Researcher: The target is a bacterial cytosolic protein, and the binder is a minibinder.

Target sequence: MCLAYQSGKDSVDDIVKGVENGDILLSNNIQKGNYGEMNMDVYFKSQGYERISLDRVTDLNAPTHQGIDGVYYNLDGHPPYIIGEAKYGSSRLAILADGTPQMSDKWIIDRLENAVGEGVANDIKMEMILNPDNVGSILVHVSSNGEIDITKLIDGIKQENEK

Starting binder: MKIIATELTKENGKWVAKFKSEDGSKSLTVYEDEEGYIQVKDNSSGFFPLSQDAQDQAAEIFGDQDLDDLTLSDFEDYEIE

Here is the predicted structure of the unmutated complex.
């Protein structure tokens, strides 16, 4: 028996598990998008990363907003910094009106301070210039059964998956 | 300014959405390109162009939708500046 989602009742981990198990139904595109971000947070936590971006989604009914979905850090990670965009199902990356791809270096640099605060943003921007292999840009496609399809981005351009 | 979705169609398996401002002075088309990226085209007259920020918001909003389950109602409550 599937239960309707109730705001404030469950942890993010429990919400993600509930959707995977069919105990929670995603009723609209807002909930689908928020689930995608929640699942991405859970996934990178399981990989040893800490979320360092500020506006974590904790409610499937949270209003949507623009910008970077998640920034993650692991000192021992390869790469240590990950900038992630979560997509549910068949959602797509955009190319902005001036030709700037979503998740390109310019797109990211313009939005890092809002995502992680000034000091951390400057650290990541410096890494992008001096040690670009230390900052990875990742597109995460998440399905309702918890399957994750990860695509590497270079300057916003999808790289071939080596699946 | 509020931009309202007025048309949502598929062409050759790819979505095309048309949006207009409430006063009708501004319009844009948001579409999937051949590589599956969401792009935007400002169809407003030269006297009333949409700002780049407004076009970018429309593209990102459209791109965040699950395209397998898309209707005009998915766009009803967005305001784009």

Modeller: All structures and outcomes here are computed, and none has been measured.

Researcher: Say we put E60->L into the binder. Is that a predicted gain, loss or no real change in binding?

Modeller: A predicted gain, so we carry it forward. In the binder's first helix, E60 lies against target L96 and hydrogen-bonds to target W107. Leucine gives up that bond, keeps L96 and adds contact with target Q102. This patch probably suits a nonpolar side chain better than a charge, which is costly to shield from water.

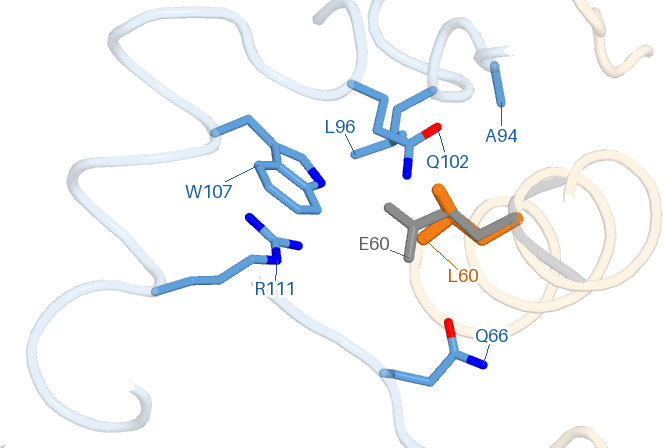
E60->L near target L96, Q102 and W107, with the old side chain gray, the new one orange and target residues blue. Each close-up shows one of several predicted models, with close polar atoms joined by dashes; a bond that most other predictions lack is treated as absent in the text.

Researcher: Is the Q39->M + D77->L mutant an improvement or a regression?

Modeller: Neither; it is predicted to perform on par, and we leave it behind. On the binder's fourth strand, methionine rests on target I95 just as glutamine does. Loop residue D77 only grazes target I30, and leucine makes no lasting contact there.

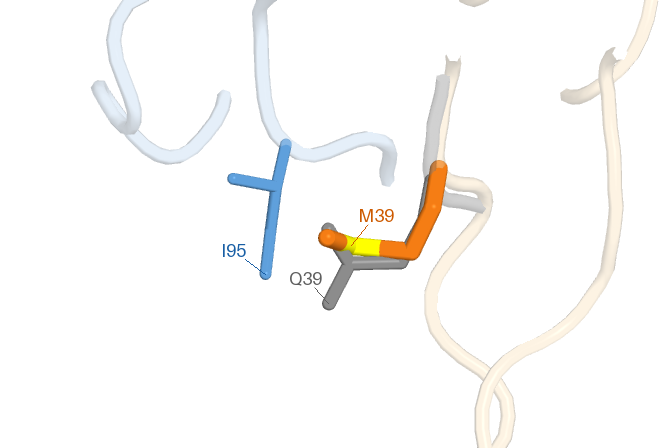
Q39->M beside target I95.

Researcher: Does D74->N + D77->Y improve affinity?

Modeller: No, predicted affinity is steady, so the best design so far stands. The loop's hydrogen bond from D74 to target N29 fades to a faint touch, and Y77 finds no stable partner. Binder Q52 also loses its hold on target D98. These contacts appear dispensable.

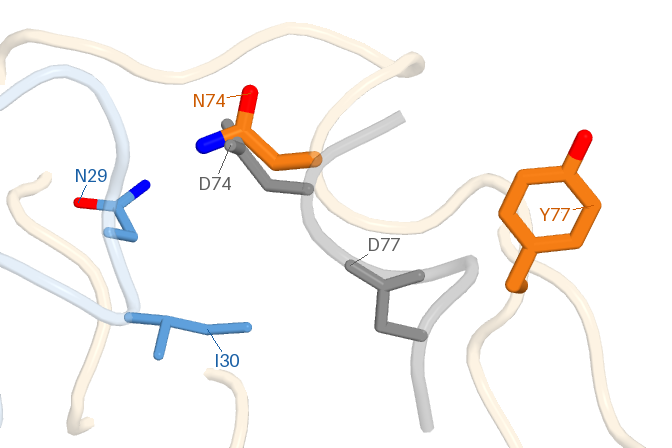
D74->N + D77->Y near target N29 and I30.

Researcher: How does I38->L + D66->E alter recognition of the target?

Modeller: Modelled recognition worsens. Leucine preserves the fourth strand's contacts, including backbone hydrogen bonds to target L93 and I95. In the loop after the first helix, D66 forms a salt bridge with target K32, lies against Y88 and hydrogen-bonds to N29 and S90. The longer glutamate keeps the S90 bonds and meets G89, but loses the rest. That suggests length matters here, though either edit could contribute.

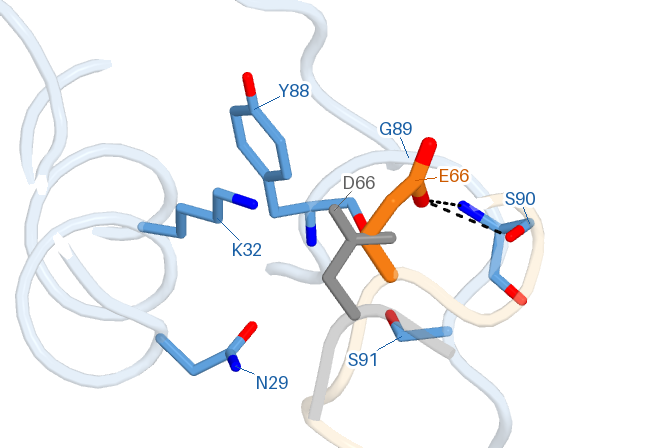
D66->E among target N29, K32, Y88, G89 and S90.

Researcher: With I61->V + Q65->M, do we gain or lose binding?

Modeller: We gain, by prediction, and both edits stay. Helix residue I61 only brushes target Q66, and valine has no settled contact. In the loop, methionine still lies against target N29 but lacks glutamine's hydrogen bond. Binder D68 gains a hydrogen bond to target S90, while binder D69 and D74 lose their links to target K32 and N29. The loop may sit more favorably, but neither edit can be credited alone.

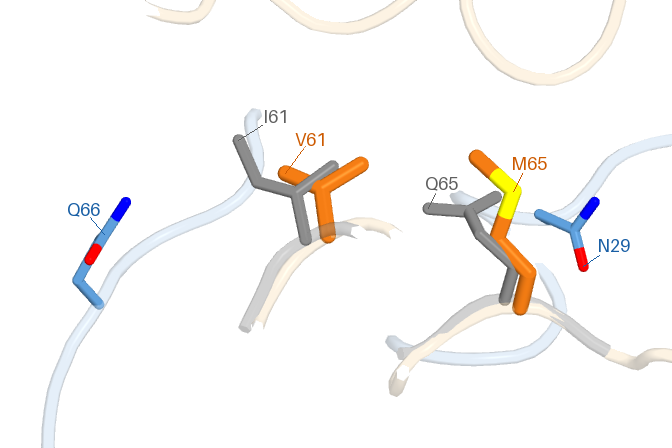
I61->V + Q65->M near target Q66 and N29.

Researcher: Is M65->K + D77->E an improvement or a regression over the best design so far?

Modeller: A predicted regression. Lysine still reaches target N29, but glutamate loses the contact D77 now makes with target I30. The D69 and D74 links return, while binder D68 loses its new bond and binder Y37 loses a hydrogen bond to the backbone of target K158. Restoring polar links is apparently not enough.

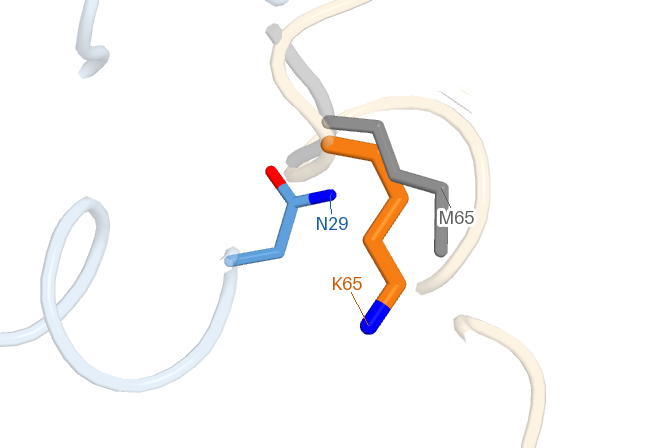
M65->K beside target N29.

Researcher: Does M65->I + Y78->H raise affinity?

Modeller: No, predicted affinity drops sharply. Isoleucine keeps the contact with target N29, while histidine loses the packing of loop residue Y78 against target T64. The Y37 bond to target K158 goes too. A branched side chain might constrain the loop, or the tyrosine might be important support; this pair cannot separate them.

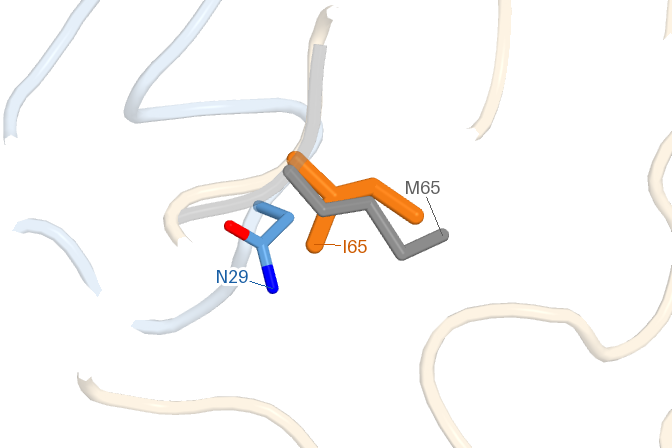
M65->I beside target N29.

Researcher: What does G36->V + G63->T do to recognition?

Modeller: It becomes far worse in the model, with no reliable bound arrangement. G36, on the fourth strand, skims target R92 and L93, and G63, in the first helix, makes a backbone hydrogen bond with R92. Glycine allows close approach and unusual backbone angles, so branched replacements could disrupt either site.

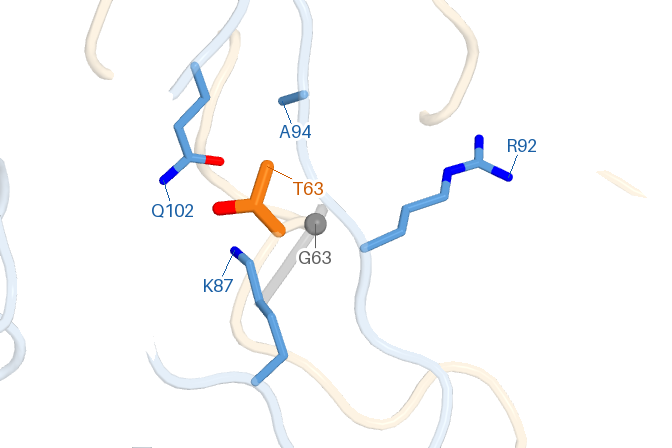
G63->T near target K87, R92, A94 and Q102.

Researcher: Say we introduce I38->V + Y78->Q. Gain, loss or no real change?

Modeller: A predicted loss. Valine retains the strand's backbone bonds and its contacts with target R92 and A94, though with less nonpolar bulk. Glutamine loses target T64, and binder D77 slips off target I30. This again hints that the binder's Y78 is useful, without isolating it.

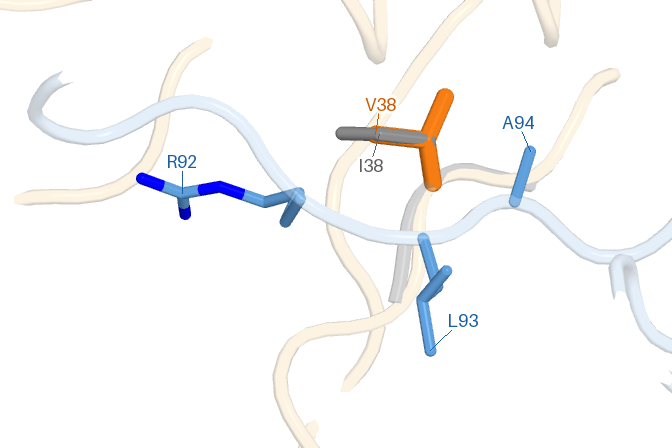
I38->V beside target R92, L93 and A94.

Researcher: Is the D56->F + G63->W mutant an improvement or a regression?

Modeller: A large predicted regression, without a trustworthy docked structure. In the first helix, D56 lies against target L96 and hydrogen-bonds to the backbone of A97, which a phenylalanine side chain cannot do. Tryptophan probably crowds the close approach of G63 to target R92. Both mutants that replace G63 fare very poorly, though each carries another edit.

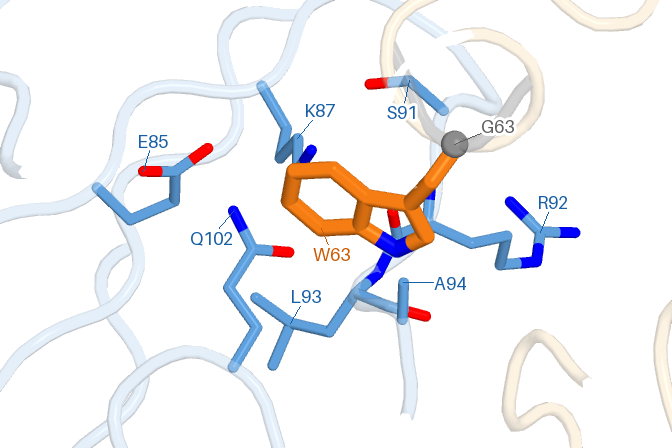
G63->W laid onto the earlier design's pose, near target K87, R92 and A94.

Researcher: Does D64->E + D66->Y improve affinity?

Modeller: No, predicted affinity drops. At the helix end, glutamate keeps D64's salt bridge with target K87 and remains near the like-charged target E85. Tyrosine loses D66's salt bridge and hydrogen bonds, merely grazing target N29, K32, G89 and S90. Binder L67 and D68 also let go of contacts with S90, so D66 likely anchors this loop.

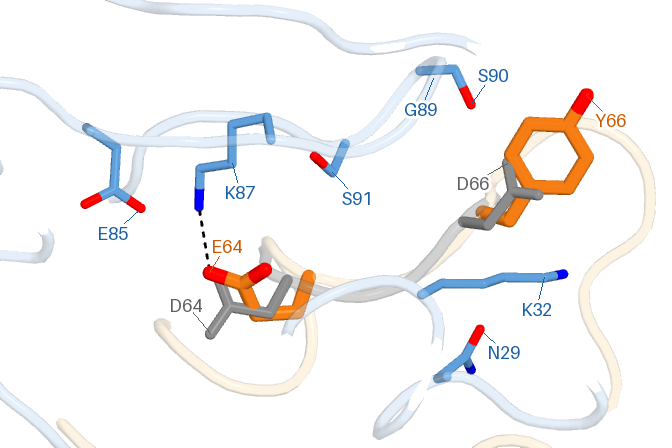
D64->E + D66->Y near target N29, K32, E85, K87 and S90.

Researcher: How does L67->E + Y78->R alter recognition?

Modeller: Predicted recognition worsens. In the loop, glutamate trades leucine's packing on target R92 for a salt bridge, while neighboring binder D68 loses its hydrogen bonds to target S90. Arginine only skims target N29, I30 and T64, where tyrosine rests on T64. The new charge pair, perhaps weakened by water, does not appear to compensate.

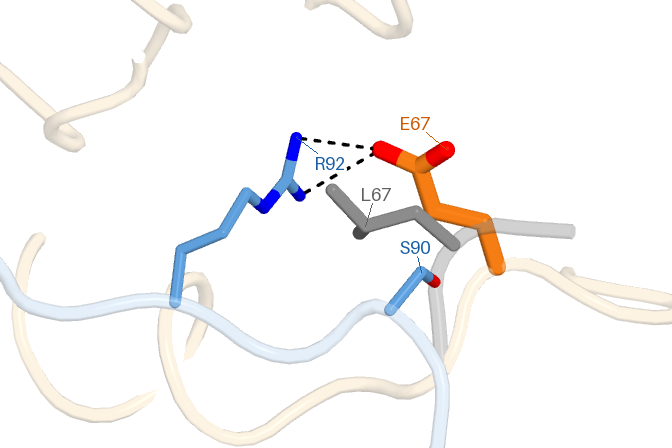
L67->E beside target S90 and R92.

Researcher: With Q52->N + Q55->E, is there a gain, a loss or no real change?

Modeller: A predicted loss. Both sit in the first helix. Asparagine keeps Q52's faint touch on target A97 but not on D98, and glutamate lies against A97 as Q55 does. Binder Y37 loses its bond to target K158. Negative charge near target D98 may be unfavorable, but the contacts give no firm explanation.

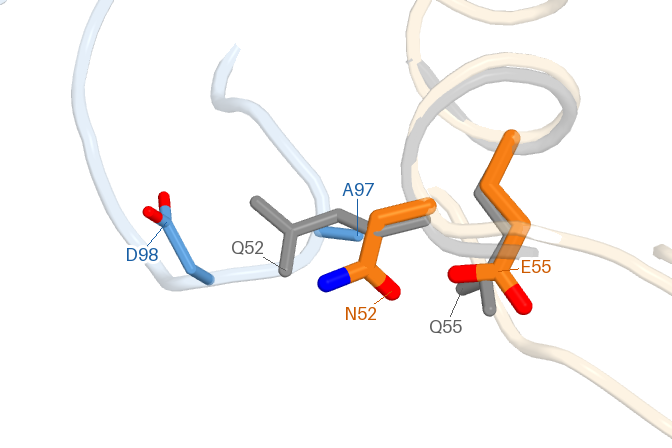
Q52->N + Q55->E near target A97 and D98.

Researcher: Does the I38->L + A59->L mutant improve on the best design so far, or regress?

Modeller: It is predicted to regress. L38 again preserves the strand contacts. In the helix, A59 hardly reaches target A94 and I95, whereas leucine presses on A94 and L96, and binder L60 loses target Q102. The added bulk may displace its neighbor, although I38->L, common to this and an earlier loss, could also be responsible.

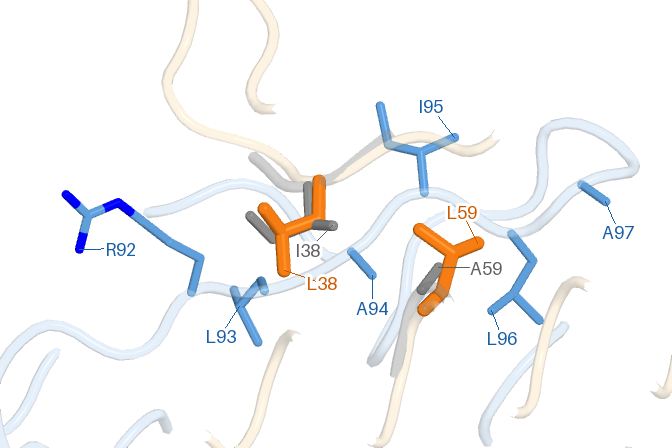
I38->L + A59->L along target R92 to A97.

Researcher: Does W15->F + L28->F raise affinity?

Modeller: Yes, predicted affinity improves, and both edits are carried forward. Neither original residue, on the second and third strands, has lasting target contact, and only F15 gains even a light touch, on target R92. Binder E32 gains a salt bridge with R92, and binder Q52 settles onto target A97 as binder V40 leaves it. That bridge also appears in poorer mutants, so repacking within the binder is a plausible, unproven cause.

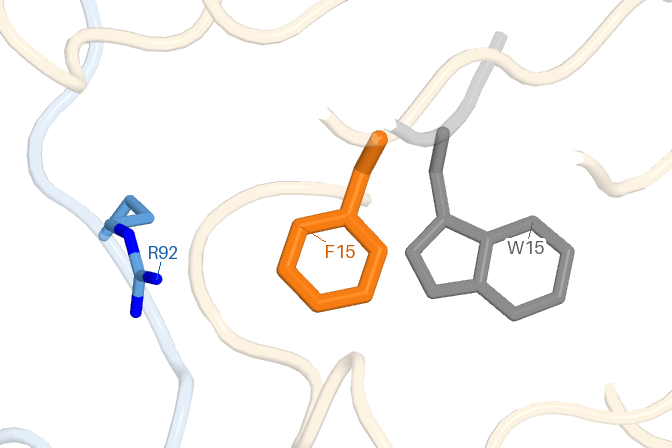
W15->F near target R92.

Researcher: What does D33->N + Q55->I do to recognition?

Modeller: Modelled recognition is essentially unchanged, and neither edit is kept. On the third strand, asparagine grazes target I95 as aspartate does. Isoleucine takes over glutamine's contact with target A97, while binder I38 loses target A94. Making position 55 nonpolar brings no evident benefit in this pairing.

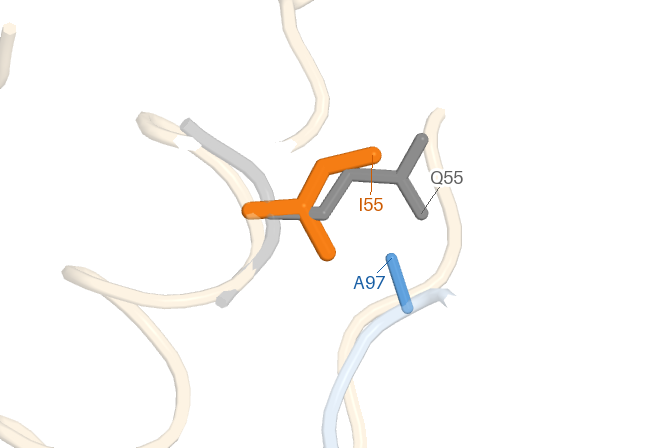
Q55->I beside target A97.

Researcher: Say we make S25->T + F62->I. Gain, loss or no real change?

Modeller: A predicted gain, and we keep both. Position 25 is in a loop and 62 is in the first helix. Neither holds a steady target contact before or after, so the contacts do not explain the result. An effect on the binder's own fold is possible.

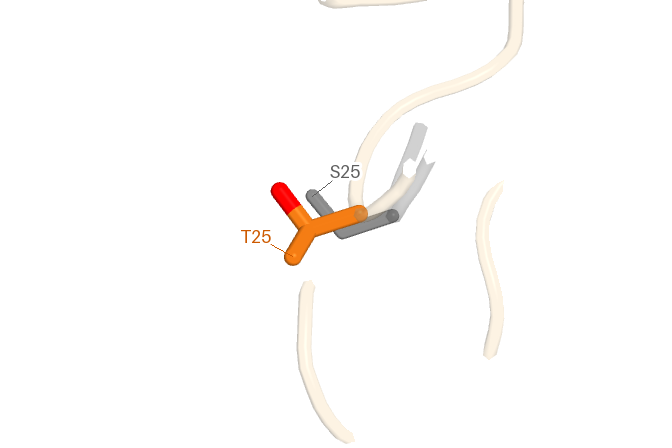
S25->T, with no target residue close enough to be drawn.

Researcher: Is K41->R + Q52->K an improvement or a regression?

Modeller: Neither; the prediction is about level, so the best design so far stands. Position 41, on the fourth strand, stays clear of the target. Lysine rests on target A97 like glutamine, forming no salt bridge with nearby D98.

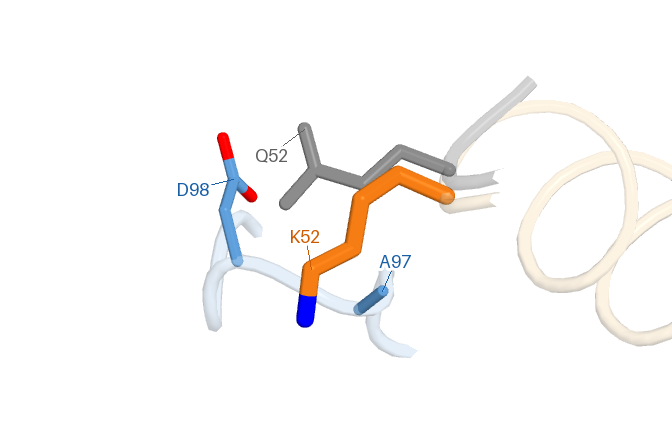
Q52->K near target A97 and D98.

Researcher: Which design is best overall?

Modeller: The one carrying W15->F + S25->T + L28->F + E60->L + I61->V + F62->I + Q65->M. It is predicted to bind far better than the start, with a confidently modelled interface.

Final binder: MKIIATELTKENGKFVAKFKSEDGTKSFTVYEDEEGYIQVKDNSSGFFPLSQDAQDQAALVIGDMDLDDLTLSDFEDYEIE

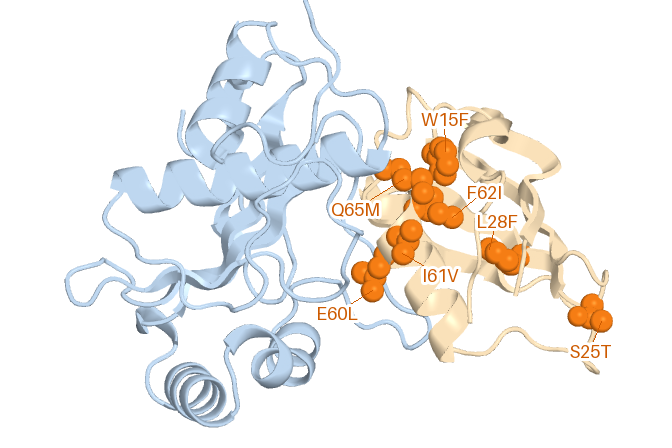
The final complex, with the target pale blue, the binder pale orange and side chains that differ from the start as orange spheres.

Researcher: What does this target want from a binder?

Modeller: The predictions favor a strand and a helix gripping the target from R92 to A97. On the strand, binder I38 pairs backbones with target L93 and I95, flanked by Y37 and Q39. On the helix, binder D56 hydrogen-bonds to target A97, and G63 approaches R92. Nonpolar leucine at binder position 60, against target L96 and Q102, is the only gain traced to a single edit.

They also favor an acidic stretch facing the target's lysines, with binder D64 at K87 and the short D66 bridging K32 while bonding to N29 and S90. Methionine at 65, leucine at 67 and tyrosine at 78 are worth retaining, and changes away from the interface can help.

With the caution that these edits come in pairs, the predictions argue against bulk at binder positions 36, 59 and 63, larger residues at 66, and replacing I38, D56 or Y78. An added salt bridge does not by itself signal a better design.